Target, a Paracoccaceae [ribosomal protein S18]-alanine N-acetyltransferase: MMQPGVHVSAVPGCFAMGRLVLDELEILTVACAVEAQRRGLARQVMLSLFEPSAVLGARSVFLEVAADNVPALGLYKSLEFEQVGRRSGYYQRRDGTKCDALILRKSLT

Starting nanobody: DVQLQESGGGLVQAGGSLRLSCAASGSIDDFRRIGWWRQAPGKEREFVARIYAHTYTPLADSVKGRFTISIDSAENTLALQMNRLKPEDTAVYYCFAVGYNIYWGQGTQVTVSS

Structure prediction before any mutation:
């Protein structure tokens, strides 16, 4: 069952899913298929999610990302996200080690 | 299904303090986004404060330096400490939480007399 306020932006091979609640858009998923991975597709679906959300009243975008997810961090930096928080040891890896979650924010205003 | 219940509202003189509490029927630590909105007579509901992902606590500009938001895990409550209250802070204050659904409390009246 889909939660209220969920929006999806997609192109062939790549999509982003966010949830708009009140004035904030939370990014839930960004996924690109291996055979469709191209520089710029993830950025494109994210930007295509932001604009309609801003029309609907979003003032900011939030997400959580593993501190060791270098490609995602690069994408989010290019989209002008800034770190606003950190949750120590939030992600547990298959080998039993833990990784911090970074909380990132982007203004849409 | 989660129920939210506010308490701690009342009448206070300008310059005074109040502490609002919000109790949840489930564990309050499970909410990634929880906070407070308020609605003054004849106005739209407006943002006051929230806690995002247990670490980021933005406040409305109008209350920065006067209000503090926190979670008391031992009491399983969300709190709003309101200091140096002004007549402009008079409103119904609503607790909200975002989980599987979006949950709102019934509200608690805060009245600040001059």
């Amino acid at each position: 069952m889909m939660q209220p306020g969920v929006h999806v932006s997609a192109v062939p091979g790549c999509f982003a899913m966010g949830r708009l609640v009140l004035d904030e858009l939370e990014i839930l998923t960004v996924a690109c298929a291996v055979e469709a991975q191209r520089r710029g597709l993830a950025r494109q679906v994210m930007l295509s999610l932001f604009e309609p959300s801003a029309v609907l009243g979003a003032r900011s975008v939030f997400l959580e990302v593993a501190a060791d997810n270098v490609p995602a961090l690069g994408l989010y930096k290019s989209l002008e996200f800034e770190q606003v928080g950190r949750r120590s040891g939030y992600y547990q890896r298959r080998d039993g080690t833990k990784c911090d979650a970074l909380i990132l924010r982007k203004s849409l205003t | 299904d989660v129920q939210l219940q506010e308490s701690g509202g009342g009448l206070v003189q300008a310059g005074g303090s109040l502490r609002l509490s919000c109790a949840a029927s489930g564990s309050i630590d499970d909410f990634r986004r929880i906070g407070w909105w308020r609605q003054a007579p004849g106005k739209e509901r407006e943002f006051v404060a929230r806690i995002y992902a247990h670490t980021y606590t933005p406040l409305a500009d109008s209350v920065k330096g006067r209000f503090t938001i926190s979670i008391d895990s031992a009491e399983n409550t969300l709190a709003l400490q309101m200091n140096r209250l002004k007549p402009e802070d008079t409103a119904v204050y609503y607790c909200f939480a975002v989980g599987y659904n979006i949950y709102w409390g019934q509200g608690t009246q805060v009245t600040v007399s001059s």

The site spans several target strands and nearby loops. It combines acidic residues (Asp23, Glu24, Glu26, Glu64), nonpolar ones (Val21, Leu22, Phe62, Val84, Ile103) and arginines (Arg19, Arg87, Arg105). Both chains are numbered sequentially, without an antibody numbering scheme, and every substitution is in the binder. All structures and binding effects here are computed rather than measured.

Variant 1 applies T55D+Y56L+Y100F to the starting design. In CDR2, Thr55 rests on target Gly85, and Tyr56 on target Phe62, Val84 and Arg105. In CDR3, Tyr100 touches target Gln3 and makes a backbone hydrogen bond to target Arg19. The predicted annotation is affinity-reducing. The model finds no reliable placement, so new contacts cannot be read. Leucine may cover Tyr56's patch poorly, but the three effects cannot be separated.

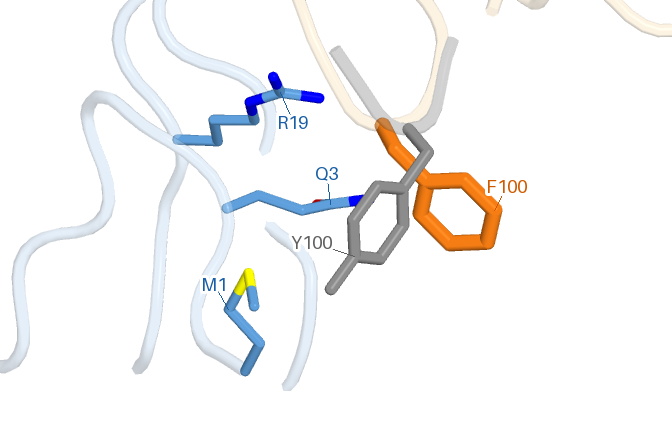
Y100F overlaid on the earlier pose near target Met1, Gln3 and Arg19, with the old side chain gray, the new one orange and target residues blue. Each close-up shows one of several predicted models, with close polar atoms joined by dashes; a bond that most other predictions lack is treated as absent in the text.

Variant 2 is G99R+Y100R. Both original CDR3 residues hydrogen-bond through the backbone to target Arg19. Put simply, the pair is predicted to make the binder stick less tightly. Its position on the target is uncertain. Two new positive charges beside an arginine could plausibly be repelled.

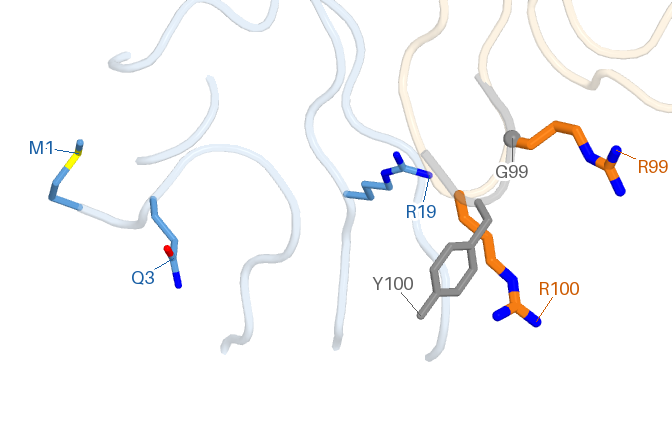
G99R+Y100R near target Met1, Gln3 and Arg19.

Variant 3, G99A+Y100D, replaces the same two partners of target Arg19 with a small residue and an acid. It is a predicted loss for binding. Again no dependable pose emerges. Repulsion from Arg19 cannot explain this one, and the cause is unresolved. The starting design remains the current lead.

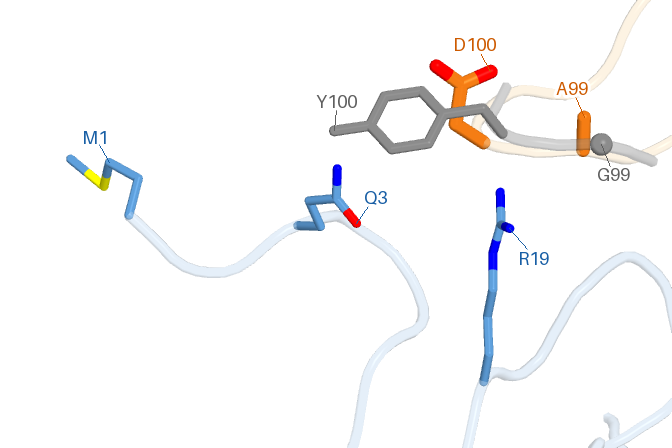
G99A+Y100D near target Met1, Gln3 and Arg19.

Variant 4 is P58E+I102A. Pro58 in CDR2 has no consistent target contact, while Ile102 in CDR3 lies against target Val21. With both substitutions, the binder is predicted to bind more tightly, and this becomes the current lead. Glu58 forms a salt bridge with target Arg105, and Ala102 only grazes target Arg19 and Val21. Binder Phe96 now reaches Val21, and binder Tyr52 shifts from target Glu26 and Ile103 toward Glu24. The new charge pair is a likely contributor, though it is not tested alone.

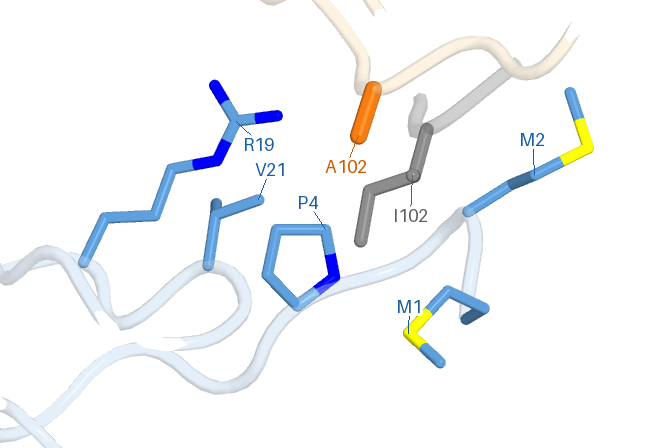
I102A near target Met1, Met2, Pro4, Arg19 and Val21.

Variant 5 is R33T+T55V. In the current lead, Arg33 of CDR1 forms a salt bridge with target Glu24, and Thr55 hydrogen-bonds to the backbone of target Val84. Once these substitutions are made, the binder is expected to grip more tightly, and both carry forward. Thr33 holds Glu24 through a hydrogen bond, while Val55 sits against target Gly85 and Ile103. Binder Tyr52 returns to Ile103, and binder Arg32 is no longer close to the like charge of target Arg87. Better nonpolar packing and less repulsion may together outweigh the lost salt bridge.

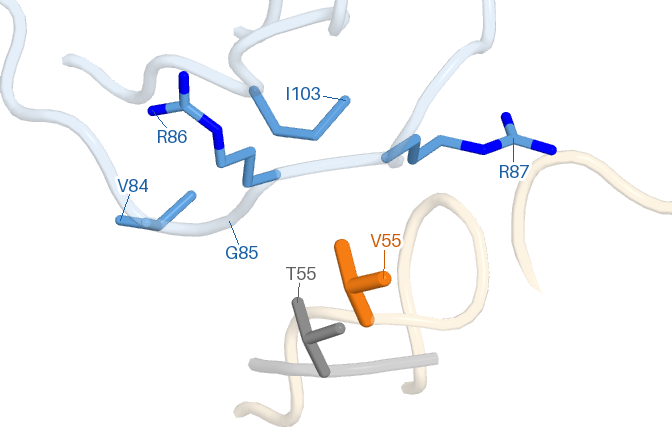
T55V near target Val84, Gly85, Arg86, Arg87 and Ile103.

Variant 6 is Y52D+Y56V. Tyr52 in CDR2 now hydrogen-bonds to target Glu26 and lies on Phe62 and Ile103, while Tyr56 covers target Phe62, Val84 and Arg105. The predicted annotation is strongly affinity-reducing. The binder cannot be placed with confidence. Removing both rings probably uncovers the nonpolar patch, and in the lead's pose the aspartate would sit near target glutamates.

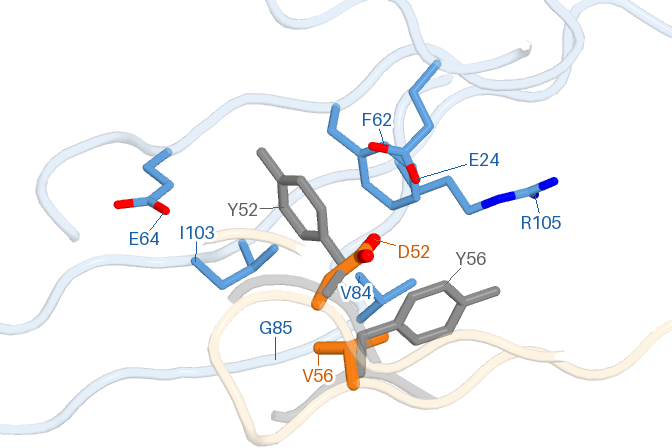
Y52D+Y56V overlaid on the earlier pose near target Glu24, Phe62, Val84, Ile103 and Arg105.

Variant 7, Y52W+E58T, enlarges the ring that meets target Glu26, Phe62 and Ile103 and replaces the salt-bridge partner of target Arg105. Put simply, the modelled binder sticks much less tightly. Trp52 touches all three of the tyrosine's neighbours but makes no hydrogen bond to Glu26, and Thr58 has no lasting contact. Two polar links disappear together, and either could account for the drop.

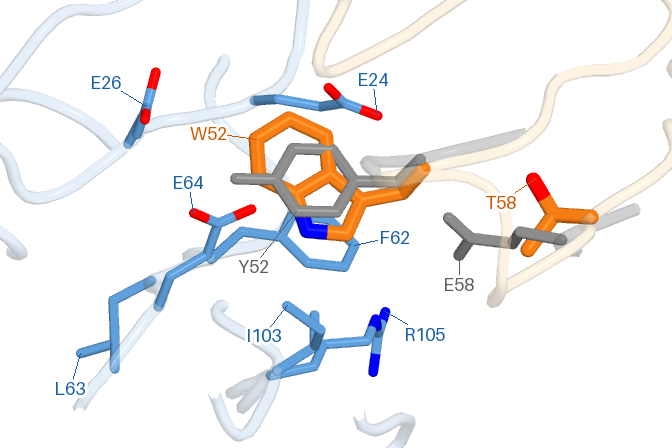
Y52W+E58T near target Glu24, Glu26, Phe62, Ile103 and Arg105.

Variant 8 is Y52F+V98A. It removes the hydroxyl from Tyr52, the hydrogen-bond partner of target Glu26, and shortens Val98 in CDR3, which contacts target Val21. This is a large predicted loss for binding. Phe52 retains the ring contacts without the hydrogen bond. Ala98 no longer reaches the target, although binder Phe96 picks up Val21. The result suggests that the hydroxyl, the bulk at position 98, or both matter.

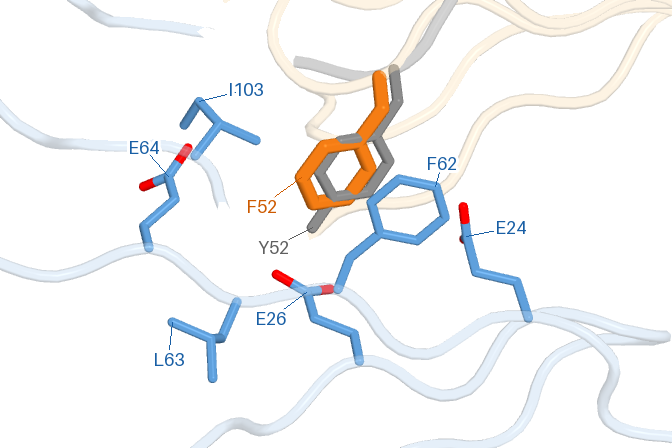
Y52F near target Glu24, Glu26, Phe62 and Ile103.

Variant 9 is T33Q+F96Y. Thr33 both hydrogen-bonds to and presses against target Glu24, and Phe96 in CDR3 rests on target Leu22. With this pair in place, the binder is predicted to bind more loosely. Gln33 keeps the hydrogen bond but loses the close packing, while Tyr96 still meets Leu22. Binder Glu58 also ends up near Glu24, so a looser fit and repulsion between acids may both contribute.

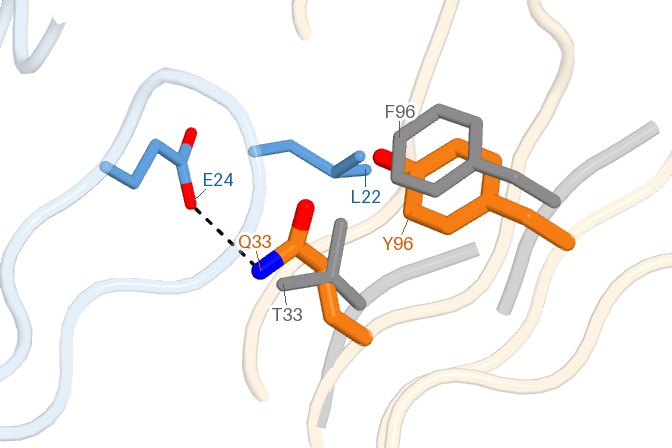
T33Q+F96Y near target Leu22 and Glu24.

Variant 10 is R50D+Y56H. Arg50 in CDR2 forms salt bridges with target Asp23 and Glu24, and Tyr56 lies over target Phe62, Val84 and Arg105. Once both are replaced, the expected grip is far looser than the current lead's. No trustworthy pose results. Reversing a charge that faces two acids probably turns attraction into repulsion, and histidine offers a smaller, more polar ring.

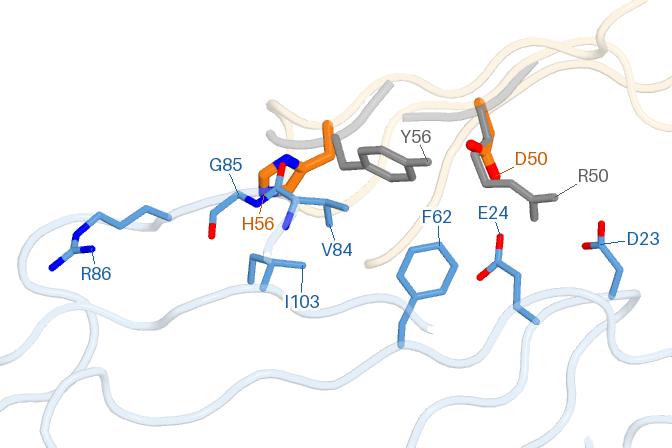
R50D+Y56H overlaid on the earlier pose near target Asp23, Glu24, Phe62 and Val84.

Variant 11, Y52D+Y56R+F96Y, replaces both tyrosines around target Phe62 and the phenylalanine on target Leu22. The predicted annotation is affinity-reducing. The binder shifts position. Asp52 pairs with target Arg105, Arg56 pairs with target Glu82 while lying near Arg105's like charge, and Tyr96 adds a hydrogen bond to target Asp23. These new polar contacts apparently do not repay the lost aromatic packing. Variant 5 remains the current lead.

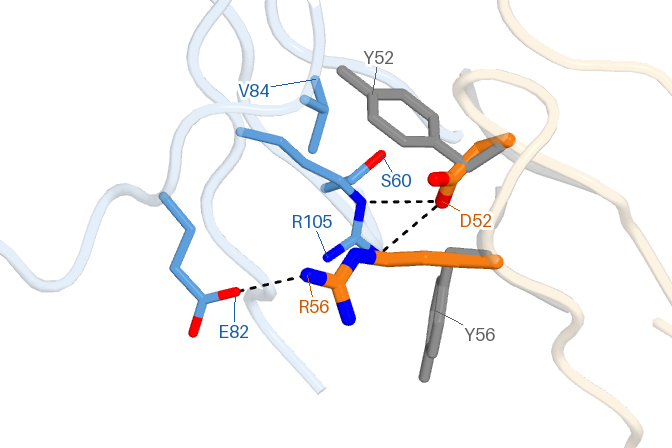
Y52D+Y56R near target Ser60, Glu82, Val84 and Arg105, with the earlier binder overlaid on the new pose.

Variant 12 is A53R+G99N+N101Q. Ala53 in CDR2 touches target Ile103. In CDR3, Gly99 makes its backbone hydrogen bond to target Arg19, which Asn101 only brushes. Put simply, the set is predicted to make the binder stick more tightly, and it becomes the current lead. Arg53 keeps the Ile103 contact and forms salt bridges with target Glu26 and Glu64, despite the nearby target Arg87. Asn99 and Gln101 make little or no contact. Binder Tyr100 trades its backbone bond for packing against Arg19, and binder Ala102 meets target Leu22. The salt bridges are the likeliest benefit, though Arg53 is not isolated. Neither glycine at 99 nor the backbone bonds appear essential here.

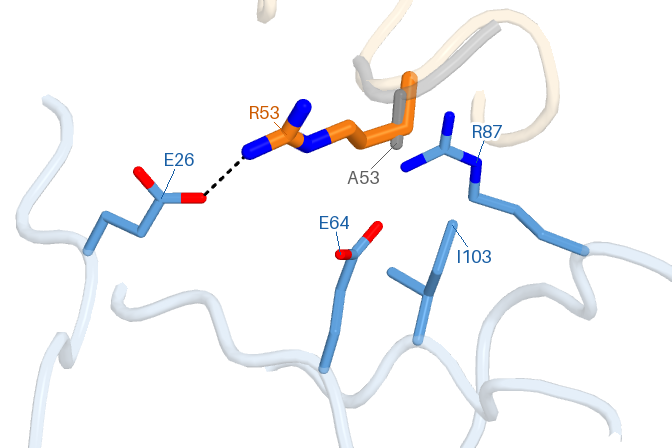
A53R near target Glu26, Glu64, Arg87 and Ile103.

Variant 13 is Y52H+Y100F. Tyr52 still links target Glu26, Phe62 and Ile103, and Tyr100 leans on target Arg19. The pair is a large predicted loss for binding. His52 retains only Phe62, whereas Phe100 preserves the Arg19 contact. Binder Val55 and Thr33 also lose their packing, and binder Glu58 comes near target Glu24. The contacts point to position 52 as the more likely cause.

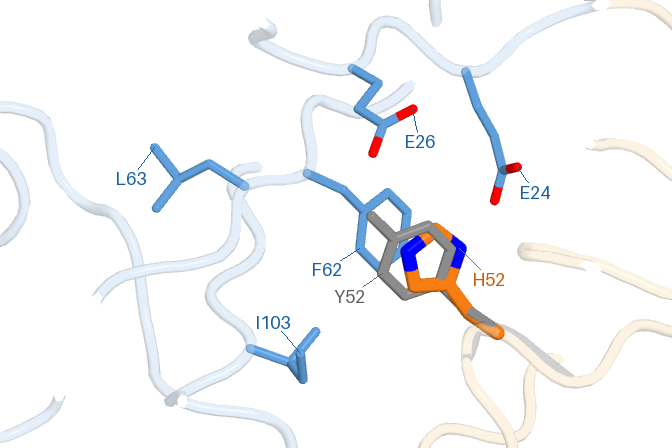
Y52H near target Glu24, Glu26, Phe62 and Ile103.

Variant 14 is D29L+T57K+V98I. Asp29 in CDR1 and Thr57 in CDR2 have no regular target partners, and Val98 touches target Val21. With these three substitutions, the binder is predicted to bind more tightly, making this the current lead. Ile98 reaches target Leu22 and Glu24 as well as Val21, and binder Tyr52 adds packing against target Glu26. Leu29 and Lys57 stay clear of the target. Isoleucine probably fills the space better, although the added net positive charge could also help at this acidic site.

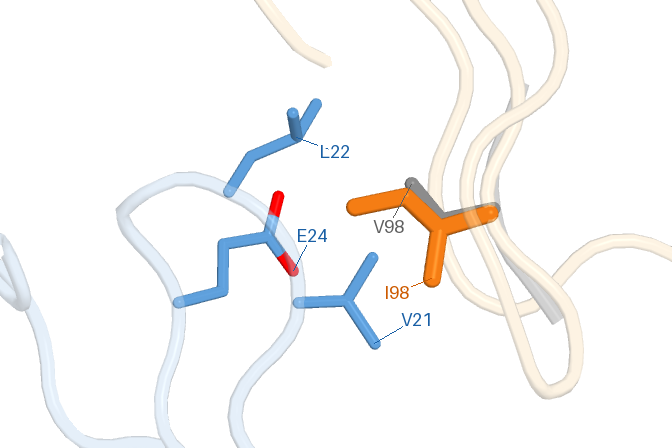
V98I near target Val21, Leu22 and Glu24.

Variant 15 is R50V+R53G+V55T. Arg50 pairs with target Asp23 and Glu24, Arg53 pairs with target Glu26 and Glu64, and Val55 rests on target Ile103. Once these substitutions are made, the modelled grip is much looser than the current lead's. The binder takes a different pose, with Val50 just skimming target Phe15 and Met17 and neither Gly53 nor Thr55 holding a contact. Losing both arginines probably removes much of what orients it on the acidic patch.

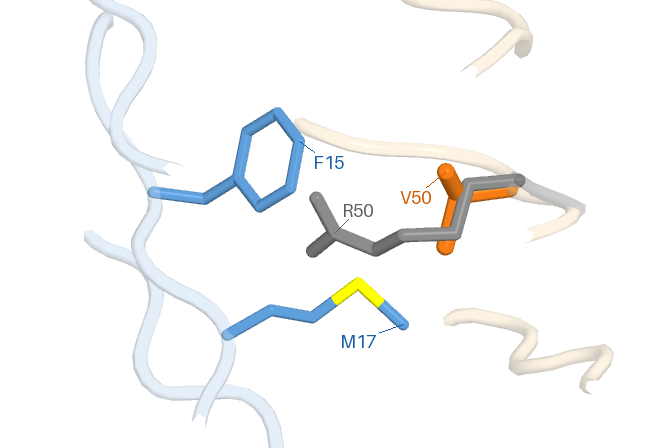
R50V near target Phe15 and Met17, with the earlier binder overlaid on the new pose.

Variant 16 is D30S+I34V+Y100E. Asp30 and Ile34 in CDR1 have no persistent target contacts, while Tyr100 lies against target Arg19. The predicted annotation is roughly affinity-neutral, so the current lead stands. Ser30 and Val34 remain off the interface. Glu100 still rests on Arg19 but forms no salt bridge, which may explain why the opposite charge brings no clear benefit.

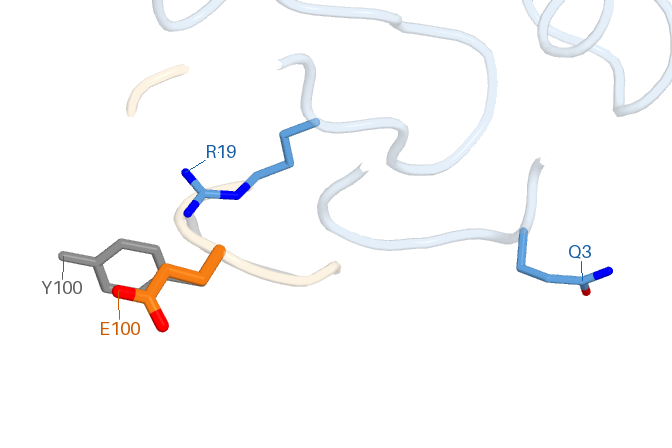
Y100E near target Gln3 and Arg19.

Variant 17, D30S+Y100E, again replaces the noncontacting Asp30 and the tyrosine on target Arg19, this time keeping Ile34. Put simply, the binder is predicted to stick about as before, and neither substitution carries forward. Glu100 makes only glancing contact with target Arg19 and Val21. Comparison with variant 16 suggests that I34V matters little, and position 100 appears not to need a ring in this background.

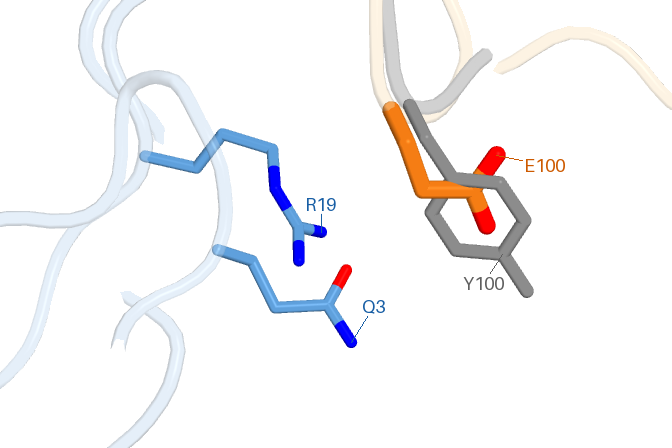
Y100E, with Ile34 retained, near target Gln3 and Arg19.

The best design overall is variant 14, carrying D29L+R33T+A53R+T55V+T57K+P58E+V98I+G99N+N101Q+I102A. Its interface is modelled with confidence, and its predicted binding is far better than the starting design's.

Final nanobody: DVQLQESGGGLVQAGGSLRLSCAASGSILDFRTIGWWRQAPGKEREFVARIYRHVYKELADSVKGRFTISIDSAENTLALQMNRLKPEDTAVYYCFAINYQAYWGQGTQVTVSS

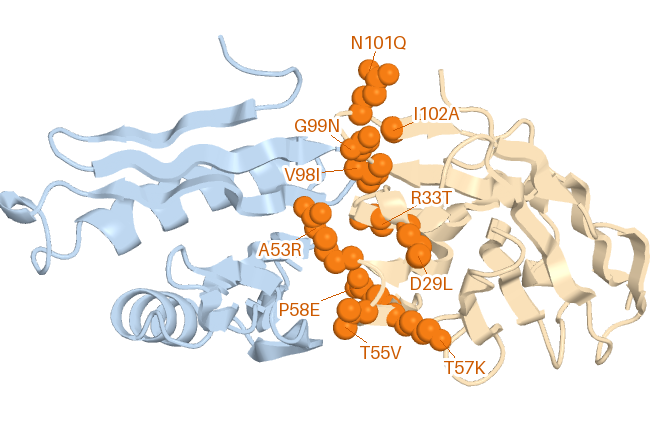
The whole final complex, with the target pale blue, the binder pale orange and side chains that differ from the start shown as orange spheres.

For this target, the predictions favor matched charges alongside two nonpolar patches. Binder arginines at 32, 50 and 53 engage target Asp23, Glu24, Glu26 and Glu64. A compact threonine at binder position 33 hydrogen-bonds to Glu24, and a glutamate at 58 pairs with target Arg105.

On the patch around target Phe62, Val84 and Ile103, the favored binder residues are Tyr52, Val55 and Tyr56, with Tyr52 supplying both a ring and a hydrogen bond to Glu26. The patch at target Val21 and Leu22 suits binder Ile98 and Phe96, supported by framework Trp37 and Trp104, and alanine suffices at 102. Binder positions 30, 34 and 100 tolerate some change in the final design.

The predictions argue against removing the CDR2 arginines, putting an acid at 50, shrinking residue 98, or replacing Tyr52 or Tyr56, even with another ring. Every variant that alters either tyrosine has weaker predicted binding. Because all substitutions come in groups, these single-position preferences remain inferences.